# Mutating an antibody against a Catenulispora cupin

The surface covered by this antibody, on a cupin domain-containing protein from Catenulispora, stretched across several strands and their neighbouring loops and short helices. It mixed charged side chains with methionines and aromatic rings. The structures and outcomes described here were all computed, and only experiments could confirm them.

Target sequence: MHVFNRSTAQASTTGAVEVVRWEQFQGADQLPFGGMWYSVAPGSSSAKDQHPDVELSLVLGGVAEVEAADGTITAVAAGSGFLLASNESHIVHNSSPDTPVVVFSAYWMPDGDPQNTETRER

Starting antibody Fv: VH: QVQLVQSGAEVKKPGASVKVSCKGSGYTFTRYSIHWVRQAPGQRLEWIGEIYAGAGYIRYNQKFKGRVTLTVDISASTAYMELSSLRSEDTAVYYCARSKYGKYYLDIWGQGTLVTVSS VL: DVVMTQSPLSLPVTPGEPASISCRSSQSVVLRIGSSYINWYLQKPGQSPQLLIYGIFTRYSGVPDRFSGSGSGTDFTLKISRVEAEDVGVYYCMQVGPDLNTFGQGTKVEIK

In silico complex, binder last:
Amino acid sequence: MHVFNRSTAQASTTGAVEVVRWEQFQGADQLPFGGMWYSVAPGSSSAKDQHPDVELSLVLGGVAEVEAADGTITAVAAGSGFLLASNESHIVHNSSPDTPVVVFSAYWMPDGDPQNTETRER
Amino acid sequence: QVQLVQSGAEVKKPGASVKVSCKGSGYTFTRYSIHWVRQAPGQRLEWIGEIYAGAGYIRYNQKFKGRVTLTVDISASTAYMELSSLRSEDTAVYYCARSKYGKYYLDIWGQGTLVTVSS
Amino acid sequence: DVVMTQSPLSLPVTPGEPASISCRSSQSVVLRIGSSYINWYLQKPGQSPQLLIYGIFTRYSGVPDRFSGSGSGTDFTLKISRVEAEDVGVYYCMQVGPDLNTFGQGTKVEIK
Repeated sequence: MHVFNRSTAQASTTGAVEVVRWEQFQGADQLPFGGMWYSVAPGSSSAKDQHPDVELSLVLGGVAEVEAADGTITAVAAGSGFLLASNESHIVHNSSPDTPVVVFSAYWMPDGDPQNTETRER
Repeated sequence: QVQLVQSGAEVKKPGASVKVSCKGSGYTFTRYSIHWVRQAPGQRLEWIGEIYAGAGYIRYNQKFKGRVTLTVDISASTAYMELSSLRSEDTAVYYCARSKYGKYYLDIWGQGTLVTVSS
Repeated sequence: DVVMTQSPLSLPVTPGEPASISCRSSQSVVLRIGSSYINWYLQKPGQSPQLLIYGIFTRYSGVPDRFSGSGSGTDFTLKISRVEAEDVGVYYCMQVGPDLNTFGQGTKVEIK
């Protein structure tokens, strides 16, 4: 059994966002998906993100305010999750004055798309 | 044993094309991207592009877009890089390297293929 | 375009001494929500590059623990706590980006 511990792991921080990638943990190479925890500091937002991977996100703490490409913002509280389709643009906002948003994300490439043989940015 | 084995050295004239092969063995080829990286004599490594063997997903360094074509033959577990309109500055060792899809590091590299472009 | 700048470009060392290699990016490049991703490779004389460190900190399987990576933002460091003769070669940092992967110039480590 391999235990992944966020509090003792190494993190990379850019501005108000802290990321702990699961690739650093013993046993993570057995996973068929990429995994990470991330946090958004109080009163802050993530950078805009968009990628070909499907992403399942589970909110572990705080309230994630997820902005879609059309500007719609959906609040996702701790204990709930959200699924981002391939290339679905998103920003995670945290309007709380004192509580970080903490999220687990799993991400993977959807099964092959034979129509996508041209250059595909990720 | 996991390995990537590349085709042999090539000598080309300016304006020609070259196609380098990279055969993977000892692993599930379709679960990995193949990246291409070159190194001119005495110069830094330069990333050319990647192709995901499982789905034809391709990225190119814009410096080479229009001159480079990446392909795979899944049944042969082989990736190819074709570079056209060769110039003397394209003289380099060309490497293939793999990355498991969803990972961002190149864990196994081919032996390199020297391409010499001279008139 | 992102430029990766290594310092020093040449690093003569005495065996048993520490070594430190700096890598600086011209701009912060975020790979997935708010983080940089830097790899370190060693190219020994006459060989293909080999992976040492990935994701800024993580040693690849089989890499000795005398190698460590650190950094954030635009500044990253590879350290060798005690250089051994087998550590000679050219060290490259690589920044992973959404559109482009970029190598530094290389740092040649050699025994003096």

Numbering runs sequentially along each chain, without an antibody numbering scheme. At the start, light-chain CDR-L1 reached target residues including R21, M36, D53 and E55, while CDR-L2 lay against Q10, A11, S12 and Q24. Heavy-chain tyrosines gathered around target M109. Each step mutated the template, meaning the best design so far, and was compared with it.

1. Light-chain S28V and S36M together left the ranking about where it was. Both CDR-L1 positions only grazed the target before and after, near T14 and, for position 36, R21. A few contacts shifted elsewhere, but these peripheral sites seemed to tolerate greasier side chains without profiting from them. The starting design remained the template.

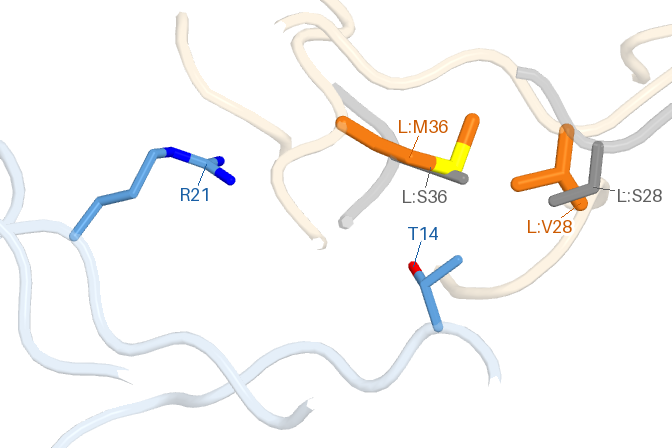
Light-chain S28V and S36M with target T14 and R21, showing old side chains in gray, new ones in orange and target residues in blue. Only one of the repeated predictions is pictured each time, with dashes for its possible hydrogen bonds; the text counts only contacts that most of the models share.

2. Light-chain F57I ranked far lower and was dropped. The CDR-L2 phenylalanine had rested against target Q10, A11 and S12. The mutant could not be placed reliably, so its contacts were unknown, but a branched side chain may have been a poor substitute for a flat ring along this stretch.

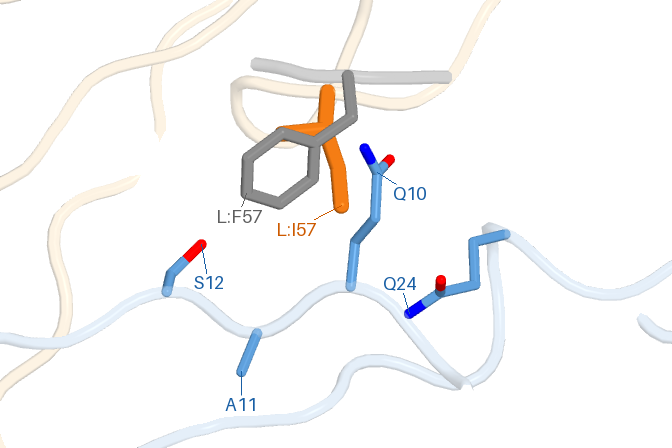
Light-chain F57I with target Q10, A11, S12 and Q24.

3. With light-chain I33Y, the prediction came out roughly level, and the template stayed. The CDR-L1 tyrosine kept isoleucine's contacts with target M36, Y38 and S46 and added hydrogen bonds to E55 and H90. The cost of taking a hydroxyl out of water may have cancelled their benefit.

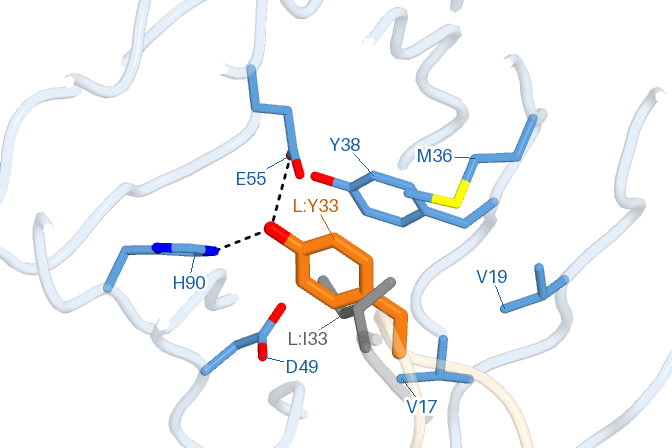
Light-chain I33Y with target M36, Y38, E55 and H90.

4. Light-chain D99H came out behind in the prediction and was not kept. The CDR-L3 aspartate had made no lasting contact, whereas histidine leaned on target R122. Light-chain S35 gained hydrogen bonds to target S12 and R21, while light-chain L31 lost its backbone bond to R21. These contacts did not clearly explain the decline.

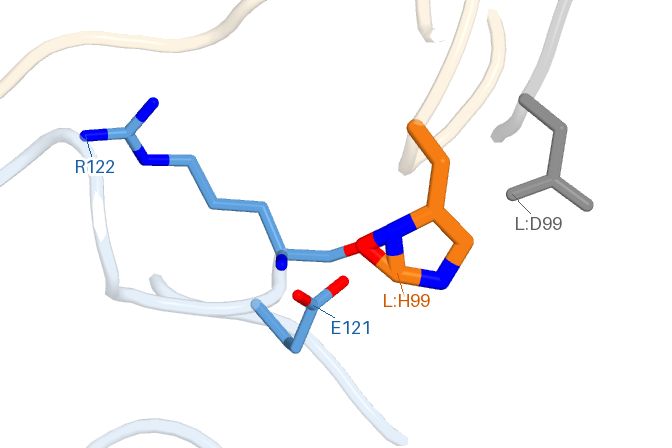
Light-chain D99H with target E121 and R122.

5. Light-chain S35R and Y54V made a design far less likely to bind, by the model, and both were discarded. In CDR-L1, S35 had touched target V19 and hydrogen-bonded to R21. Framework Y54 had lain against target E23 and bonded to its backbone. No dependable pose emerged. An arginine beside target R21 could have caused repulsion, and valine lacked tyrosine's reach and hydroxyl, but the effects could not be separated.

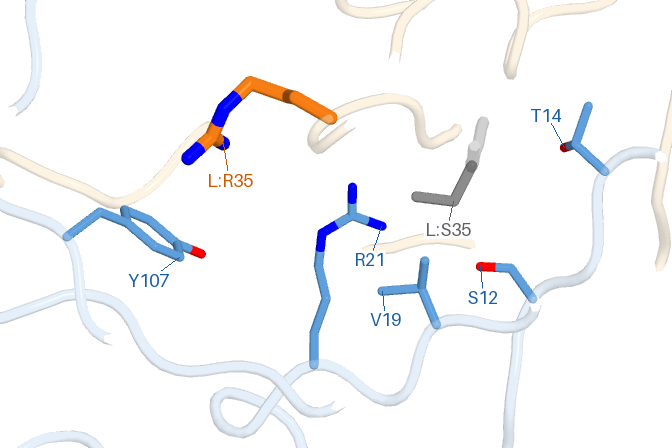
Light-chain S35R, laid onto the earlier design's pose, with target S12, T14, V19 and R21.

6. Heavy-chain A55Y ranked about the same and was not carried forward. Alanine in CDR-H2 had only skimmed target G112, D113 and N116, while tyrosine settled against M109, P110 and N116. Heavy-chain Y57 lost its own M109 contact, so the new ring may largely have traded one interaction for another.

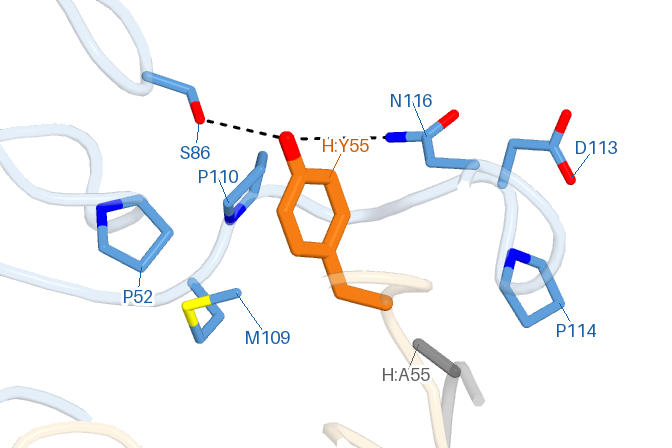
Heavy-chain A55Y with target M109, P110 and N116.

7. The light-chain Y37D mutant was expected to be a much weaker binder, so the template stood. This CDR-L1 tyrosine had spanned target R21 and E23, hydrogen-bonding to the glutamate. The model found no convincing placement for the mutant. Aspartate probably gave up the ring's packing while bringing a negative charge near E23.

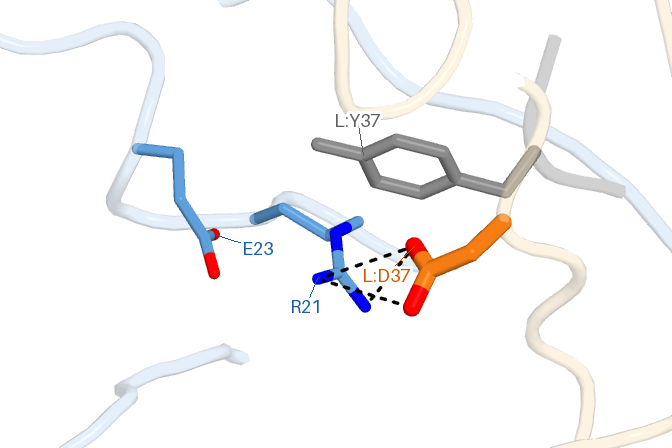
Light-chain Y37D with target R21 and E23.

8. Light-chain G55R with P98H fell far behind in the prediction, and neither was kept. G55 in CDR-L2 had just brushed target E23, and P98 in CDR-L3 had no regular partner. The mutant's position on the target was uncertain. Because glycine and proline both shape loops, either replacement might have disturbed the backbone, though the contacts could not show this.

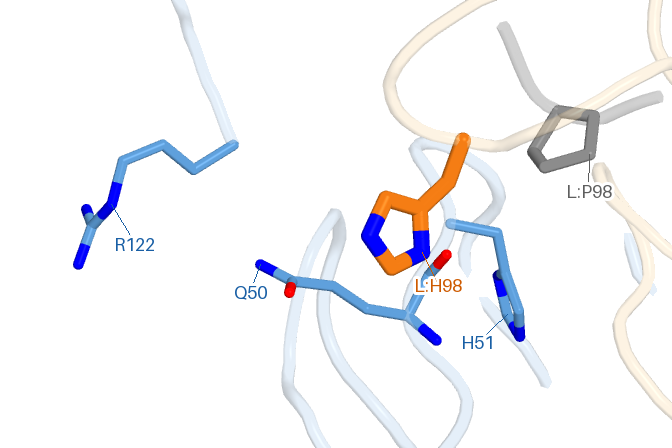
Light-chain P98H with target Q50, H51 and R122.

9. Heavy-chain K103R ranked higher and became the template. Lysine in CDR-H3 had made only glancing contact with target A28 and F33, but arginine hydrogen-bonded to the backbone of A28, L31 and F33. The charge was unchanged, so the gain probably came from arginine's broad guanidinium group, which can reach several carbonyl oxygens at once.

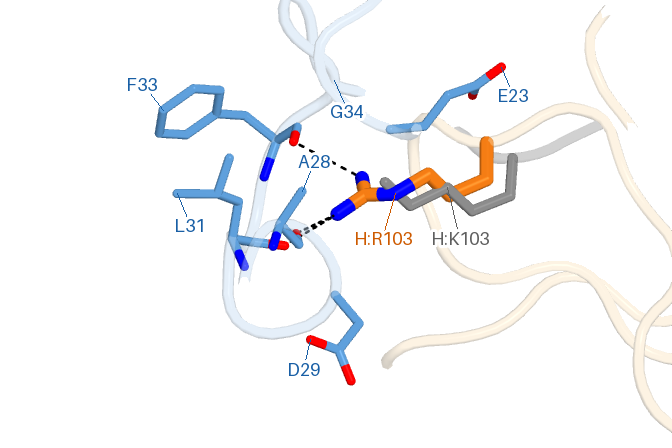
Heavy-chain K103R with target A28, D29, L31 and F33.

10. Heavy-chain A55S and Y101Q came out far ahead in the prediction, and both joined K103R in the template. Position 55 stayed in light contact with the target loop around P110 and G112. In CDR-H3, glutamine kept tyrosine's packing against target W108 and M109 but lacked its hydrogen bonds to their backbone. Light-chain S35 also lost a bond to target R21. The contacts did not account for so large a gain, and neither mutation was tested alone.

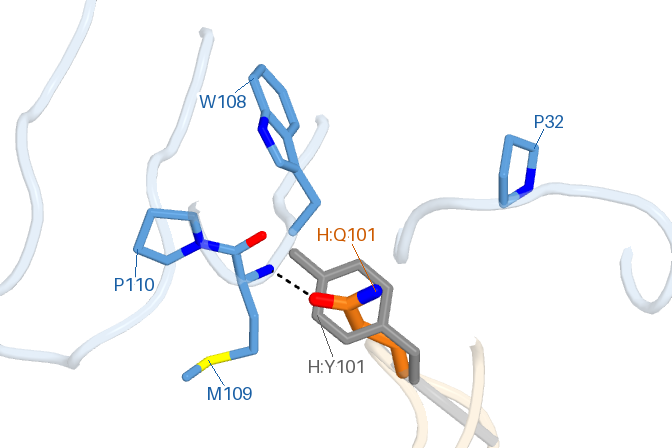
Heavy-chain Y101Q with target P32, W108, M109 and P110.

11. Combining heavy-chain R103S with light-chain R32F gave an expected weaker binder, and both arginines were retained. Serine lost the backbone bonds to target A28, L31 and F33. Phenylalanine in CDR-L1 still lay against target M36, H51 and Y107, but gave up the H51 hydrogen bond and the salt bridges to D53 and E55. Either set of polar losses could have mattered, and the pose shifted too.

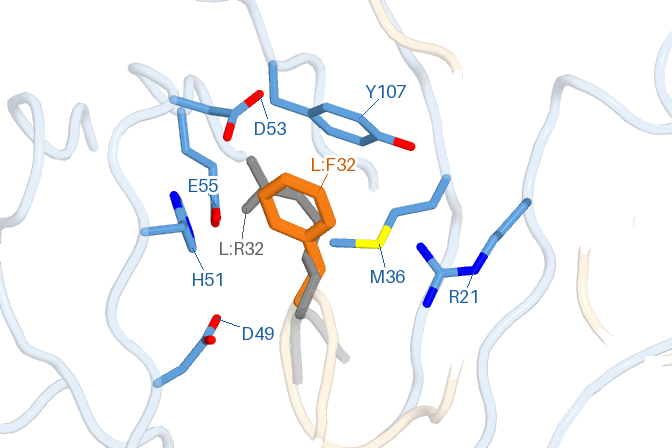
Light-chain R32F with target M36, H51, D53, E55 and Y107.

12. Light-chain I33M made little difference to the ranking and was set aside. Methionine stayed against target Y38 and S46, but the M36 contact and a backbone hydrogen bond to D49 disappeared. Together with step 3, this suggested that the site accepted sizeable hydrophobic side chains of various shapes.

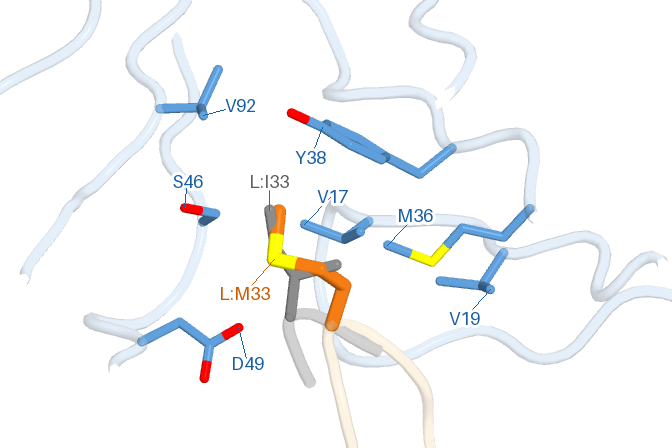
Light-chain I33M with target M36, Y38, S46 and D49.

13. By the model, heavy-chain S55Q was about as likely to bind as the template, which stayed unchanged. Where serine had hovered at the edge of the target loop, glutamine pressed against M109 and gained a backbone hydrogen bond to R120. As in step 6, more contact from this position brought no clear advantage.

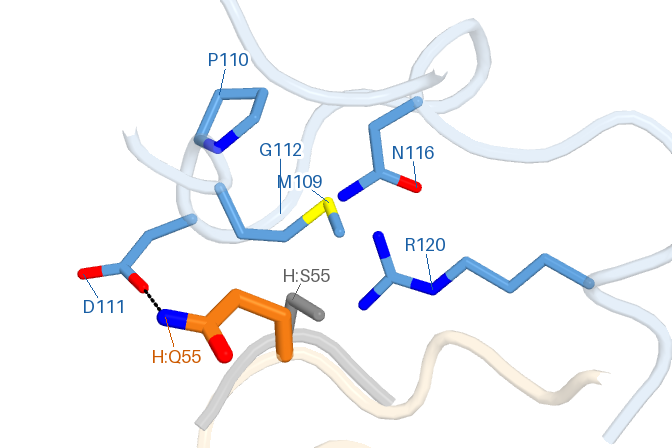
Heavy-chain S55Q with target M109, P110, G112 and R120.

14. Heavy-chain Y57R ranked lower and was left out. The CDR-H2 tyrosine had covered target P52 and M109. Arginine kept M109, reached P110 and G112, and hydrogen-bonded to the P110 backbone, but let go of P52. An aromatic ring against proline may have been worth more than these contacts from a flexible, charged side chain.

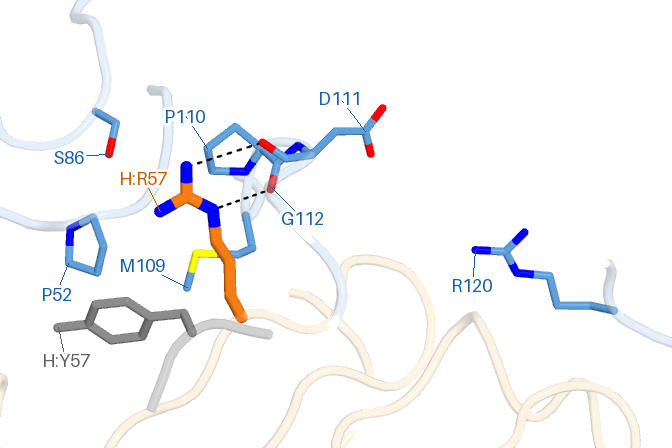
Heavy-chain Y57R with target P52, M109, P110 and G112.

15. Heavy-chain S33F was expected to make a stronger binder and entered the template. Serine in CDR-H1 had no consistent target contact, whereas phenylalanine reached target M109, plausibly extending the aromatic enclosure around that methionine. Heavy-chain Q101 also gained a hydrogen bond to the backbone of target P32.

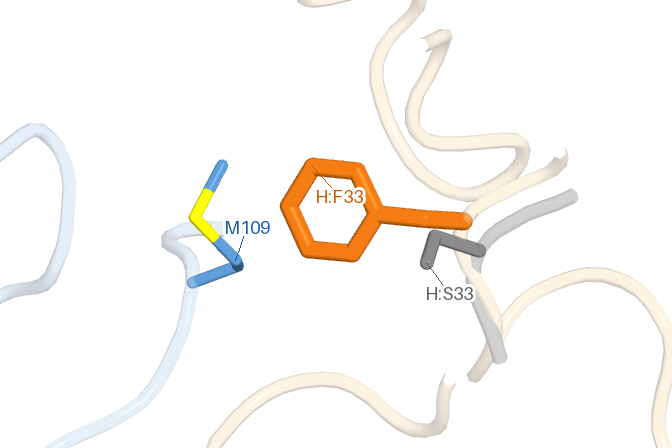
Heavy-chain S33F with target M109.

16. Heavy-chain Q101I came out behind in the prediction, so glutamine stayed. In this template it had hydrogen-bonded to the backbone of target P32 and M109 while resting against W108 and M109. Isoleucine kept only the M109 packing, suggesting that a slender polar side chain suited this spot better than a branched hydrophobic one.

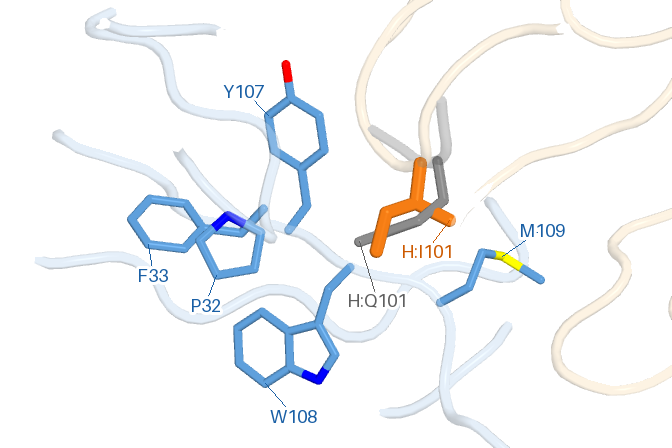
Heavy-chain Q101I with target P32, W108 and M109.

The best design overall was the template from step 15, carrying heavy-chain S33F, A55S, Y101Q and K103R with an unchanged light chain. It ranked far higher than the start, and its interface was predicted with confidence.

Final antibody Fv: VH: QVQLVQSGAEVKKPGASVKVSCKGSGYTFTRYFIHWVRQAPGQRLEWIGEIYAGSGYIRYNQKFKGRVTLTVDISASTAYMELSSLRSEDTAVYYCARSKQGRYYLDIWGQGTLVTVSS VL: DVVMTQSPLSLPVTPGEPASISCRSSQSVVLRIGSSYINWYLQKPGQSPQLLIYGIFTRYSGVPDRFSGSGSGTDFTLKISRVEAEDVGVYYCMQVGPDLNTFGQGTKVEIK

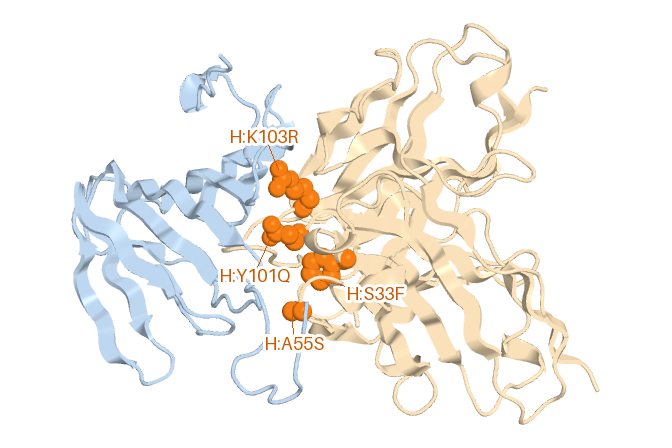
The final complex, with the target in pale blue, the binder in pale orange and side chains that differ from the start as orange spheres.

## What the predictions favored

On the heavy chain, the predictions favored aromatic rings at F33, Y52 and Y57 around target M109, with Y57 also covering P52. In CDR-H3 they favored long polar side chains able to bond to the target backbone: arginine at 103 for A28, L31 and F33, and glutamine at 101 for P32 and M109.

On the light chain, they favored keeping Y37 against target R21 and E23, and F57 against Q10 and A11. Light-chain R32 paired with the target's acidic D53 and E55, small S35 sat beside target R21, and Y54 met target E23. These also looked worth preserving, although each was changed only alongside another mutation. Light-chain 28, 33 and 36 and heavy-chain 55 were more forgiving.

The predictions argued against replacing well-seated rings with branched or charged side chains at light-chain 37 and 57 or heavy-chain 57, and against removing the CDR-H3 hydrogen-bond donors. They also disfavored light-chain D99H and the combined glycine and proline replacement, even though those residues had hardly engaged the target.